Scientist: The target is the growth inhibitor PemK from an unclassified Aeromicrobium, possibly just one domain of it.

Its sequence is: MWFVSSYLLSGGDVKDDRPVVIVQSPRSGITIVIVWARTTDTTMKGILTPAGVLTGLNKEGVFAPRHQHSMDISRLREPVCRYLGHLPEPYLSAVLNEWESR

The starting minibinder, 83 residues long, is: MTVKEMEQKLNNLRVDFVLAVFDDDEAGLKKVGKDVDALKAEVKKLAPDDKALNAKVDGMQEIIKEAGSAKKLKKHLVKYLNQ

Where is the site?

Colleague: The binder's first helix lies against target Trp2, Tyr83, the loop around Pro26 and the helix bearing Ile73 and Arg77. Its third helix reaches target Tyr83 and Gly85, and its fourth meets target Ile22, Ser25 and Leu96. All structures and outcomes here are computed, and none rests on a measurement.

Scientist: The first step is Q8E/L77I. Binder Gln8, in helix 1, hydrogen-bonds to the backbone of target Arg77, and binder Leu77, in helix 4, touches target Ser25. What happens?

Colleague: The pair is predicted to weaken binding. The binder has no reliable placement, so neither substitution can be singled out.

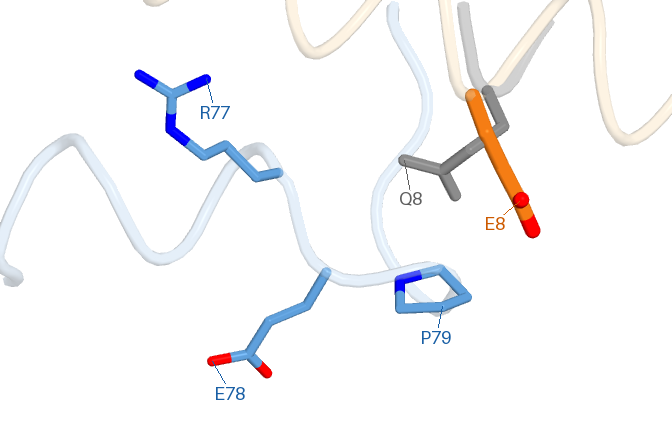
Q8E is shown near target Arg77, Glu78 and Pro79, with the old side chain gray, the new one orange and target residues blue. Only one of the repeated predictions is pictured each time, with dashes for its possible hydrogen bonds; a bond that most other predictions lack is treated as absent in the text.

Scientist: What about F22N? Binder Phe22, in helix 1, rests against target Pro26, Arg27 and Ser28.

Colleague: It is predicted to bind better and becomes the incumbent, the design that further substitutions build on. Asn22 still touches target Pro26 and Arg27, and hydrogen-bonds to the backbone of Arg27 and Ser28. A compact polar side chain probably suits this loop's exposed backbone.

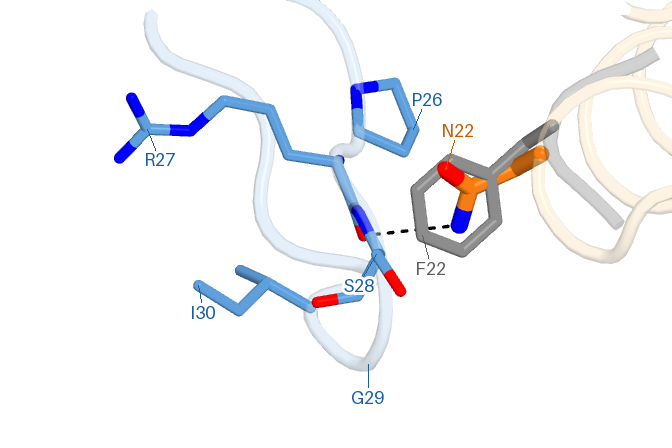
F22N is shown beside the target loop from Pro26 to Ile30.

Scientist: And L19I/N22L? Binder Leu19 touches target Ile73, while Asn22 holds that loop.

Colleague: This is a poorer predicted binder, with no dependable position on the target. Leucine's side chain cannot form hydrogen bonds, which may matter, but L19I could also contribute.

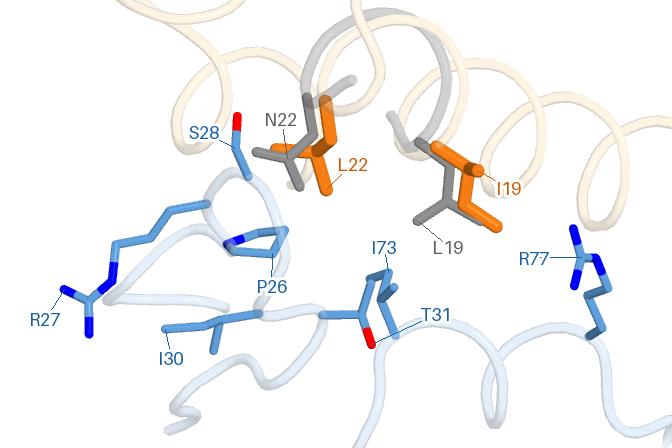
L19I/N22L appears with target Pro26, Arg27, Ser28 and Ile73.

Scientist: Next is N12Q/V15R, in helix 1. Binder Asn12 has a backbone hydrogen bond with target Arg77, and binder Val15 nestles among target Ile73, Leu76 and Arg77.

Colleague: The predicted effect is strongly negative, and no trustworthy complex emerges. A long, positive arginine plausibly fits badly in a largely nonpolar patch beside target Arg77, though it isn't tested alone.

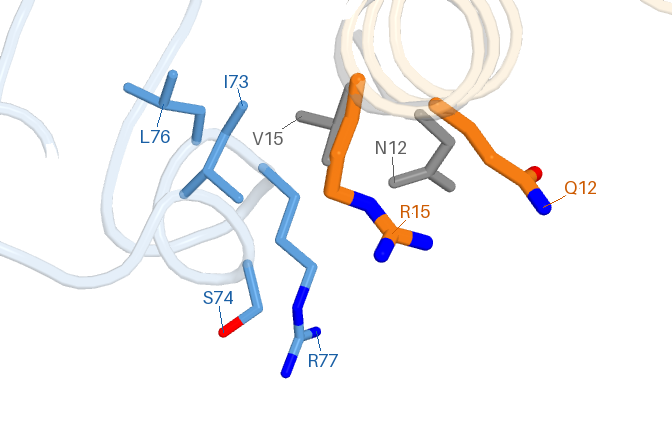
N12Q/V15R is drawn with target Ile73, Ser74, Leu76 and Arg77.

Scientist: How does A70V fare? Binder Ala70, in helix 4, has no stable contact with the target.

Colleague: Predicted binding is about the same, so the incumbent stays. Val70 makes no lasting contact either, although binder Asn11 now touches target Arg82.

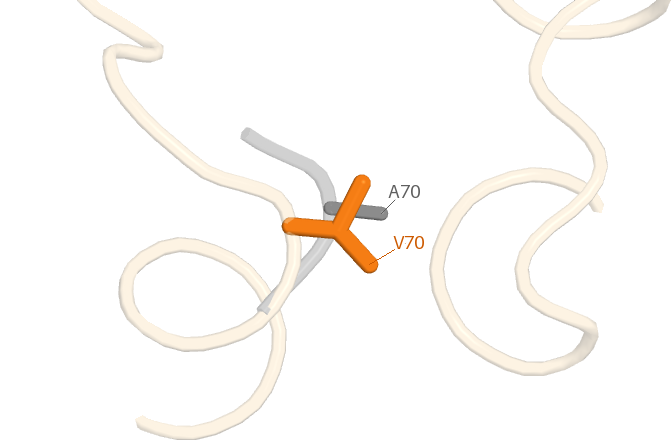
A70V is shown with no target residue close enough to draw.

Scientist: What does N22Y do, given Asn22's bonds to the backbone of target Arg27 and Ser28?

Colleague: It is predicted to bind worse. Tyr22 bonds to both and to target Gly29, but binder Asn12 loses its bond to target Arg77. The larger ring may shift helix 1, so extra local bonds need not help overall.

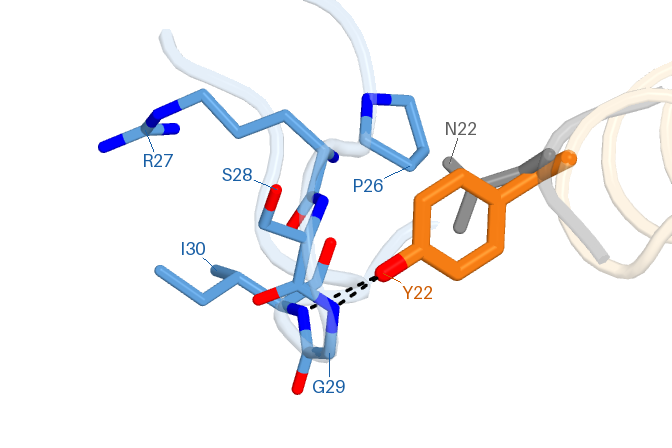
N22Y is shown beside target Pro26 through Ile30.

Scientist: Take R14Y/D16W, in helix 1. Binder Arg14 lies against target Trp2 and Tyr83, and binder Asp16 forms a salt bridge with target Arg77.

Colleague: Together they are predicted to be very damaging, and the binder's placement becomes uncertain. Tryptophan cannot supply the salt bridge, a plausible cost, but the tyrosine may share the blame.

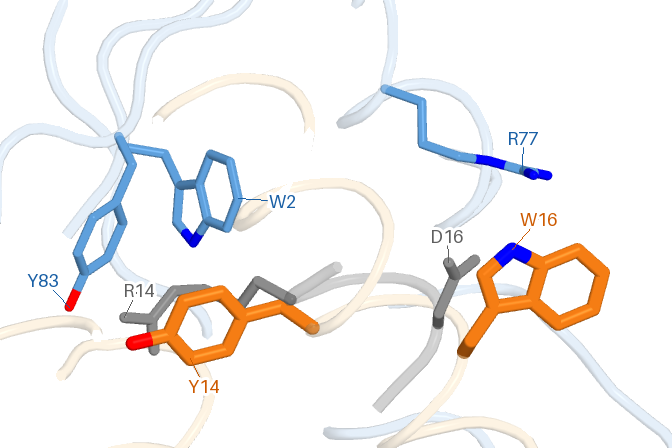
R14Y/D16W appears with target Trp2, Arg77 and Tyr83.

Scientist: And L73G? Binder Leu73, in helix 4, makes no consistent contact with the target.

Colleague: It is predicted to strengthen binding greatly and joins F22N in the incumbent. Gly73 makes no consistent contact either, while binder Asn12 loses its bond to target Arg77 and binder Leu77 eases away from target Ser25. The contacts don't explain the gain; perhaps helix 4 settles differently.

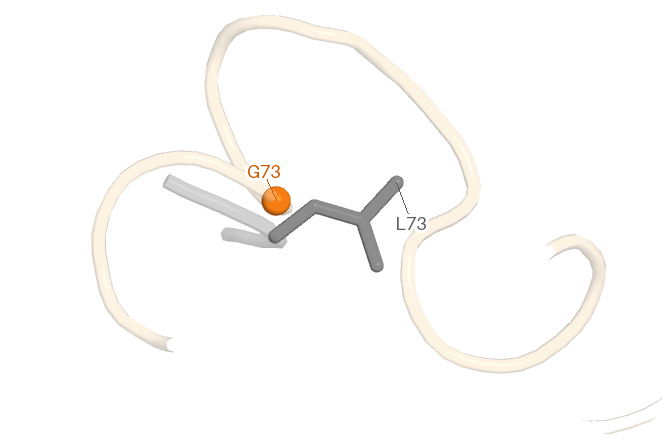
L73G is shown with no target residue within drawing range.

Scientist: Suppose A70V is made on this incumbent, where binder Ala70 still lacks a steady target partner?

Colleague: It is predicted to be tolerated, without benefit, and isn't kept. Val70 stays out of the interface, which probably explains the indifference.

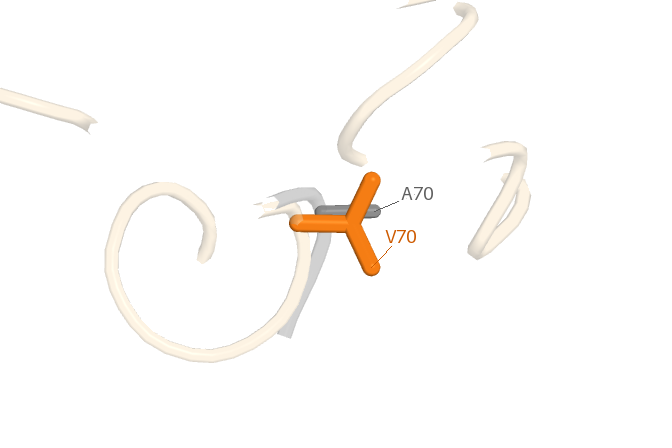
A70V appears with no target residue near enough to include.

Scientist: Then L77I/L81I, in helix 4. Binder Leu77 grazes target Ser25 and Pro26. Binder Leu81 touches target Ile22 and Ser25, and its backbone bonds to target Trp2.

Colleague: The predicted effect is negative. Ile77 touches target Ser25, and Ile81 trades that residue for target Ile73. Binder Asn12 regains its bond, but binder Asn82 loses a backbone pairing with target Leu87. Isoleucine branches close to the backbone and may distort this helix end.

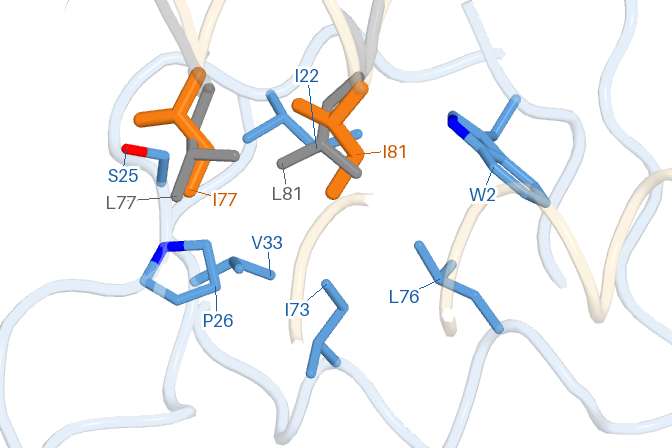
L77I/L81I is drawn with target Trp2, Ile22, Ser25 and Ile73.

Scientist: What of R14H/V18A? Binder Arg14 leans on target Trp2 and Tyr83, and binder Val18, a helical turn along, on target Pro26 and Ile73.

Colleague: This is a better predicted binder, and both substitutions enter the incumbent. His14 keeps both aromatic partners, while Ala18 only brushes target Ile73. Binder Asn12 swaps packing against target Arg77 for a backbone hydrogen bond, binder Asn22 bonds to target Ser28 again, and binder Lys56 nears the like-charged target Arg82. Smaller side chains may seat helix 1 better, though neither earns separate credit.

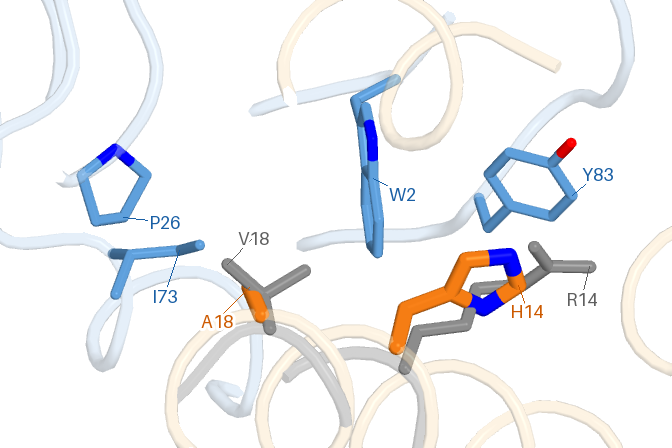
R14H/V18A appears with target Trp2, Pro26, Ile73 and Tyr83.

Scientist: And A18N, where binder Ala18 just brushes target Ile73?

Colleague: It is predicted to bind far worse. Asn18 hardly reaches that residue either, and binder Leu77 loses contact with target Ser25. A polar amide may be costly beside a nonpolar surface that offers it no partner.

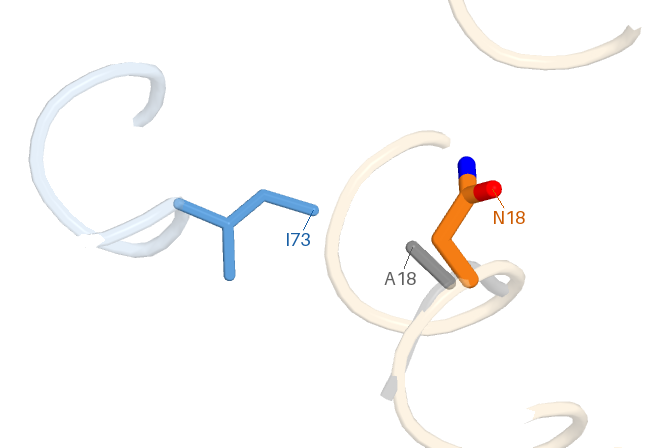
A18N is shown next to target Ile73.

Scientist: How about V15E? Binder Val15 sits among target Ile73, Leu76 and Arg77.

Colleague: Predicted binding weakens sharply. Glu15 gains a salt bridge with target Arg77 and touches Ser74, but leaves Leu76. Binder Asn12 loses its bond, and binder Leu19 comes off target Thr31 and Ile73. The charge pair apparently cannot replace snug nonpolar packing.

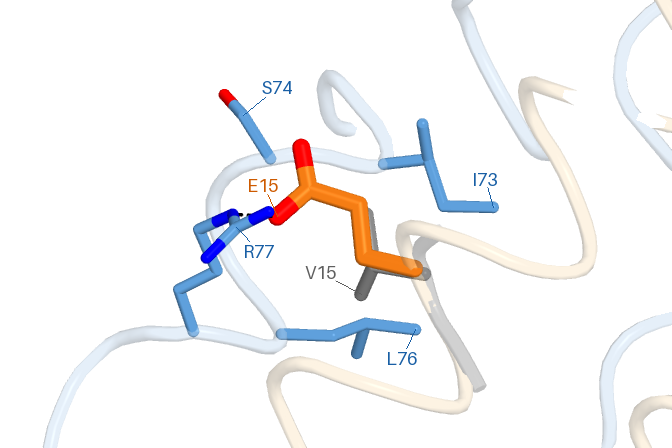
V15E is drawn with target Ile73, Ser74, Leu76 and Arg77.

Scientist: Next is K56F, in helix 3. Binder Lys56 lies along target Tyr83, Leu84 and Gly85, bonds to Tyr83's backbone and sits near Arg82.

Colleague: The predicted effect is neutral, and the incumbent stands. Phe56 keeps the packing, without the hydrogen bond or the charge repulsion. Those losses may offset each other, or both may be minor.

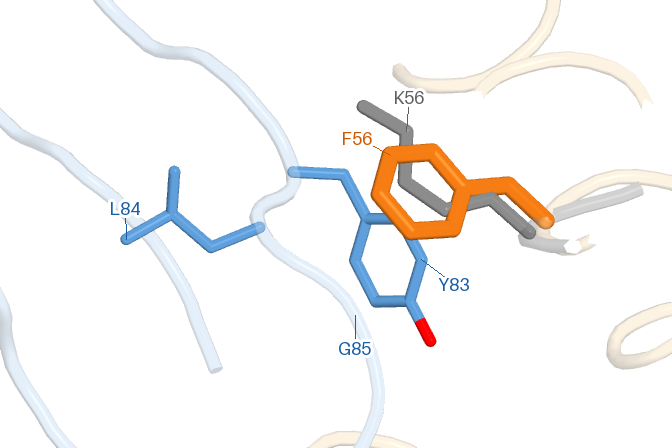
K56F appears beside target Tyr83, Leu84 and Gly85.

Scientist: And H14F, with binder His14 against target Trp2 and Tyr83?

Colleague: That is predicted to weaken binding. Phe14 touches the same residues, so the contacts offer no explanation. Histidine's smaller, more polar ring may simply fit better.

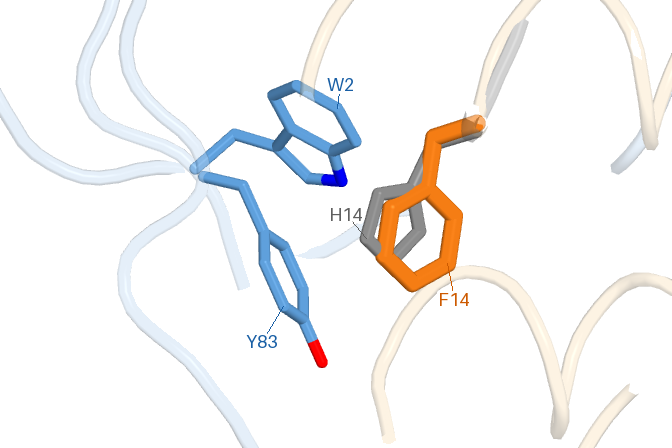
H14F is shown with target Trp2 and Tyr83.

Scientist: What about N11Y, in helix 1? Binder Asn11 touches target Trp2 and Arg82 and bonds to the backbone of target Cys81 and Tyr83.

Colleague: It is a much poorer predicted binder. Tyr11 rests on target Trp2 and Tyr83 without those bonds. Binder His14 loses both aromatic partners, and binder Asn12 its bond. The bulky ring probably crowds out its neighbour while giving up the amide's hold on the backbone.

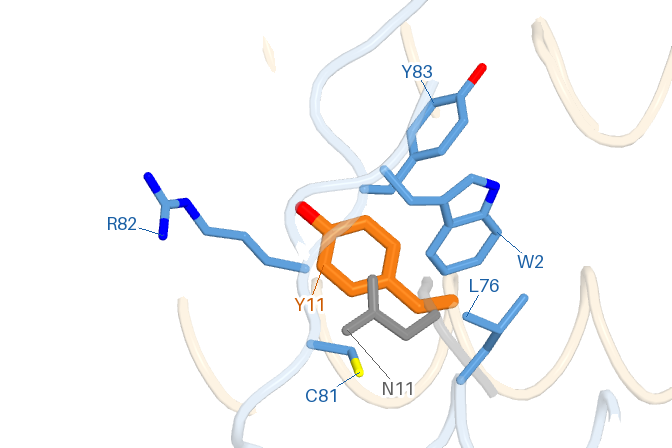
N11Y appears with target Trp2, Cys81, Arg82 and Tyr83.

Scientist: Consider G33A/V78I. Binder Gly33, in helix 2, has no regular target contact. Binder Val78, in helix 4, meets target Ile22 through Ser25, plus Leu96.

Colleague: The pair is predicted to be damaging. Ala33 stays off the interface and Ile78 keeps the same partners, but binder Asn22 loses its bond to target Ser28, and binder Asn12 touches target Arg77 instead of bonding to it. Added bulk at either position might nudge helix 1.

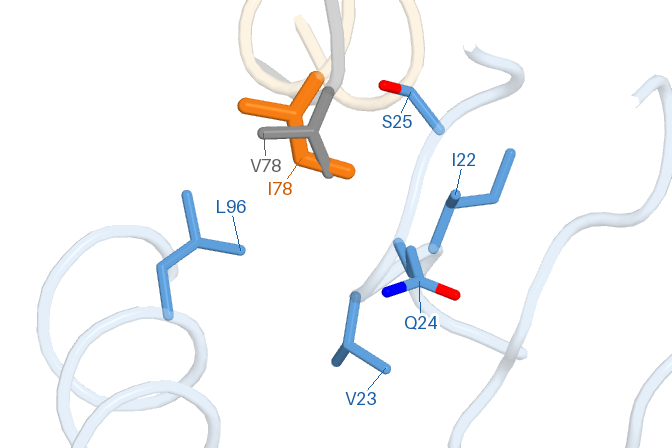
V78I is drawn with target Ile22 through Ser25 and Leu96.

Scientist: And N22L/L81M? Binder Asn22 now bonds to the backbone of target Arg27, Ser28 and Ile30, while binder Leu81 touches target Ile22, Ser25 and Ile73.

Colleague: This design is predicted to bind much worse. Leu22 touches the loop without bonding, Met81 loses target Ser25, and binder Leu19 leaves target Thr31 and Ile73. The missing loop bonds are a likely cost, though methionine's share is unknown.

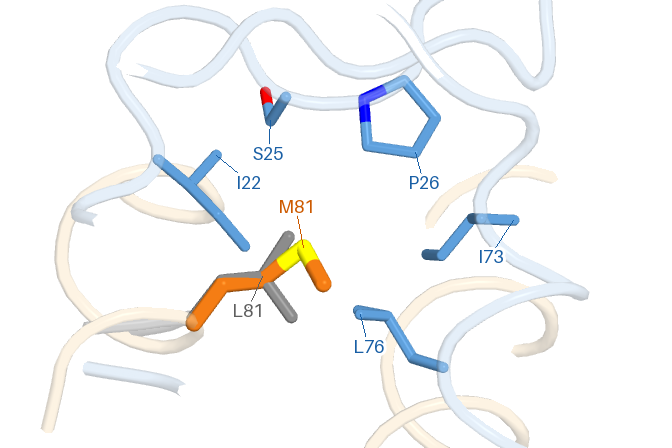
L81M appears with target Ile22, Ser25 and Ile73.

Scientist: How does K56N do? Binder Lys56 runs along target Tyr83 to Gly85 and bonds to Tyr83's backbone.

Colleague: Predicted binding is essentially unchanged, so lysine stays. Asn56 touches target Tyr83 and bonds to the backbone of Leu84 instead. This position seems permissive.

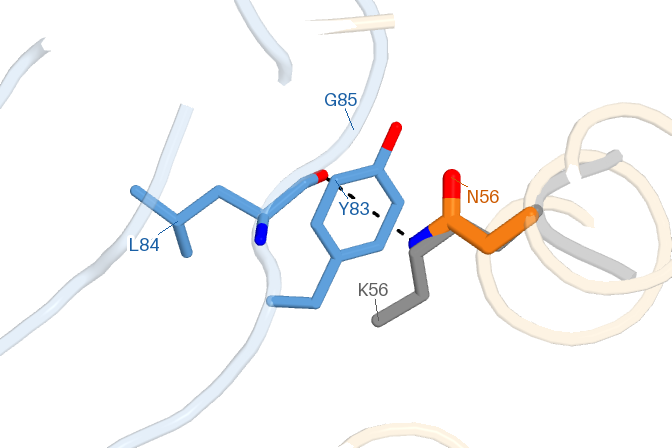
K56N is shown beside target Tyr83, Leu84 and Gly85.

Scientist: Which design comes out best overall?

Colleague: The one carrying R14H/V18A/F22N/L73G, which is predicted to bind far better than the start and has a confidently modelled interface.

Its sequence is: MTVKEMEQKLNNLHVDFALAVNDDDEAGLKKVGKDVDALKAEVKKLAPDDKALNAKVDGMQEIIKEAGSAKKGKKHLVKYLNQ

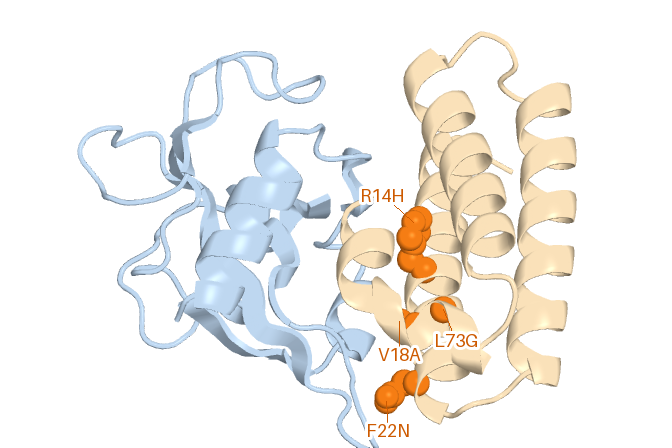
The whole final complex shows the target in pale blue, the binder in pale orange and side chains that differ from the start as orange spheres.

Scientist: So what does this target want from a binder?

Colleague: The predictions favor compact amides that bond to its backbone: binder Asn11 at target Cys81 and Tyr83, and binder Asn22 at the Arg27 loop. Between them, they favor nonpolar Val15 against target Ile73 and Leu76, with His14 and a small Ala18 as a pair. Binder Gly73 is strongly favored, for reasons the contacts leave open.

The modelled interface also rests on binder Asp16's salt bridge to target Arg77, nonpolar packing by binder Leu19, Leu77, Val78 and Leu81, and backbone bonds from binder Asn82, though no step isolates these. Binder positions 56 and 70 tolerate the substitutions tried. The predictions argue against large rings at binder positions 11 and 22, phenylalanine at 14, charge at 15 and asparagine at 18, even where the newcomer adds a hydrogen bond or salt bridge.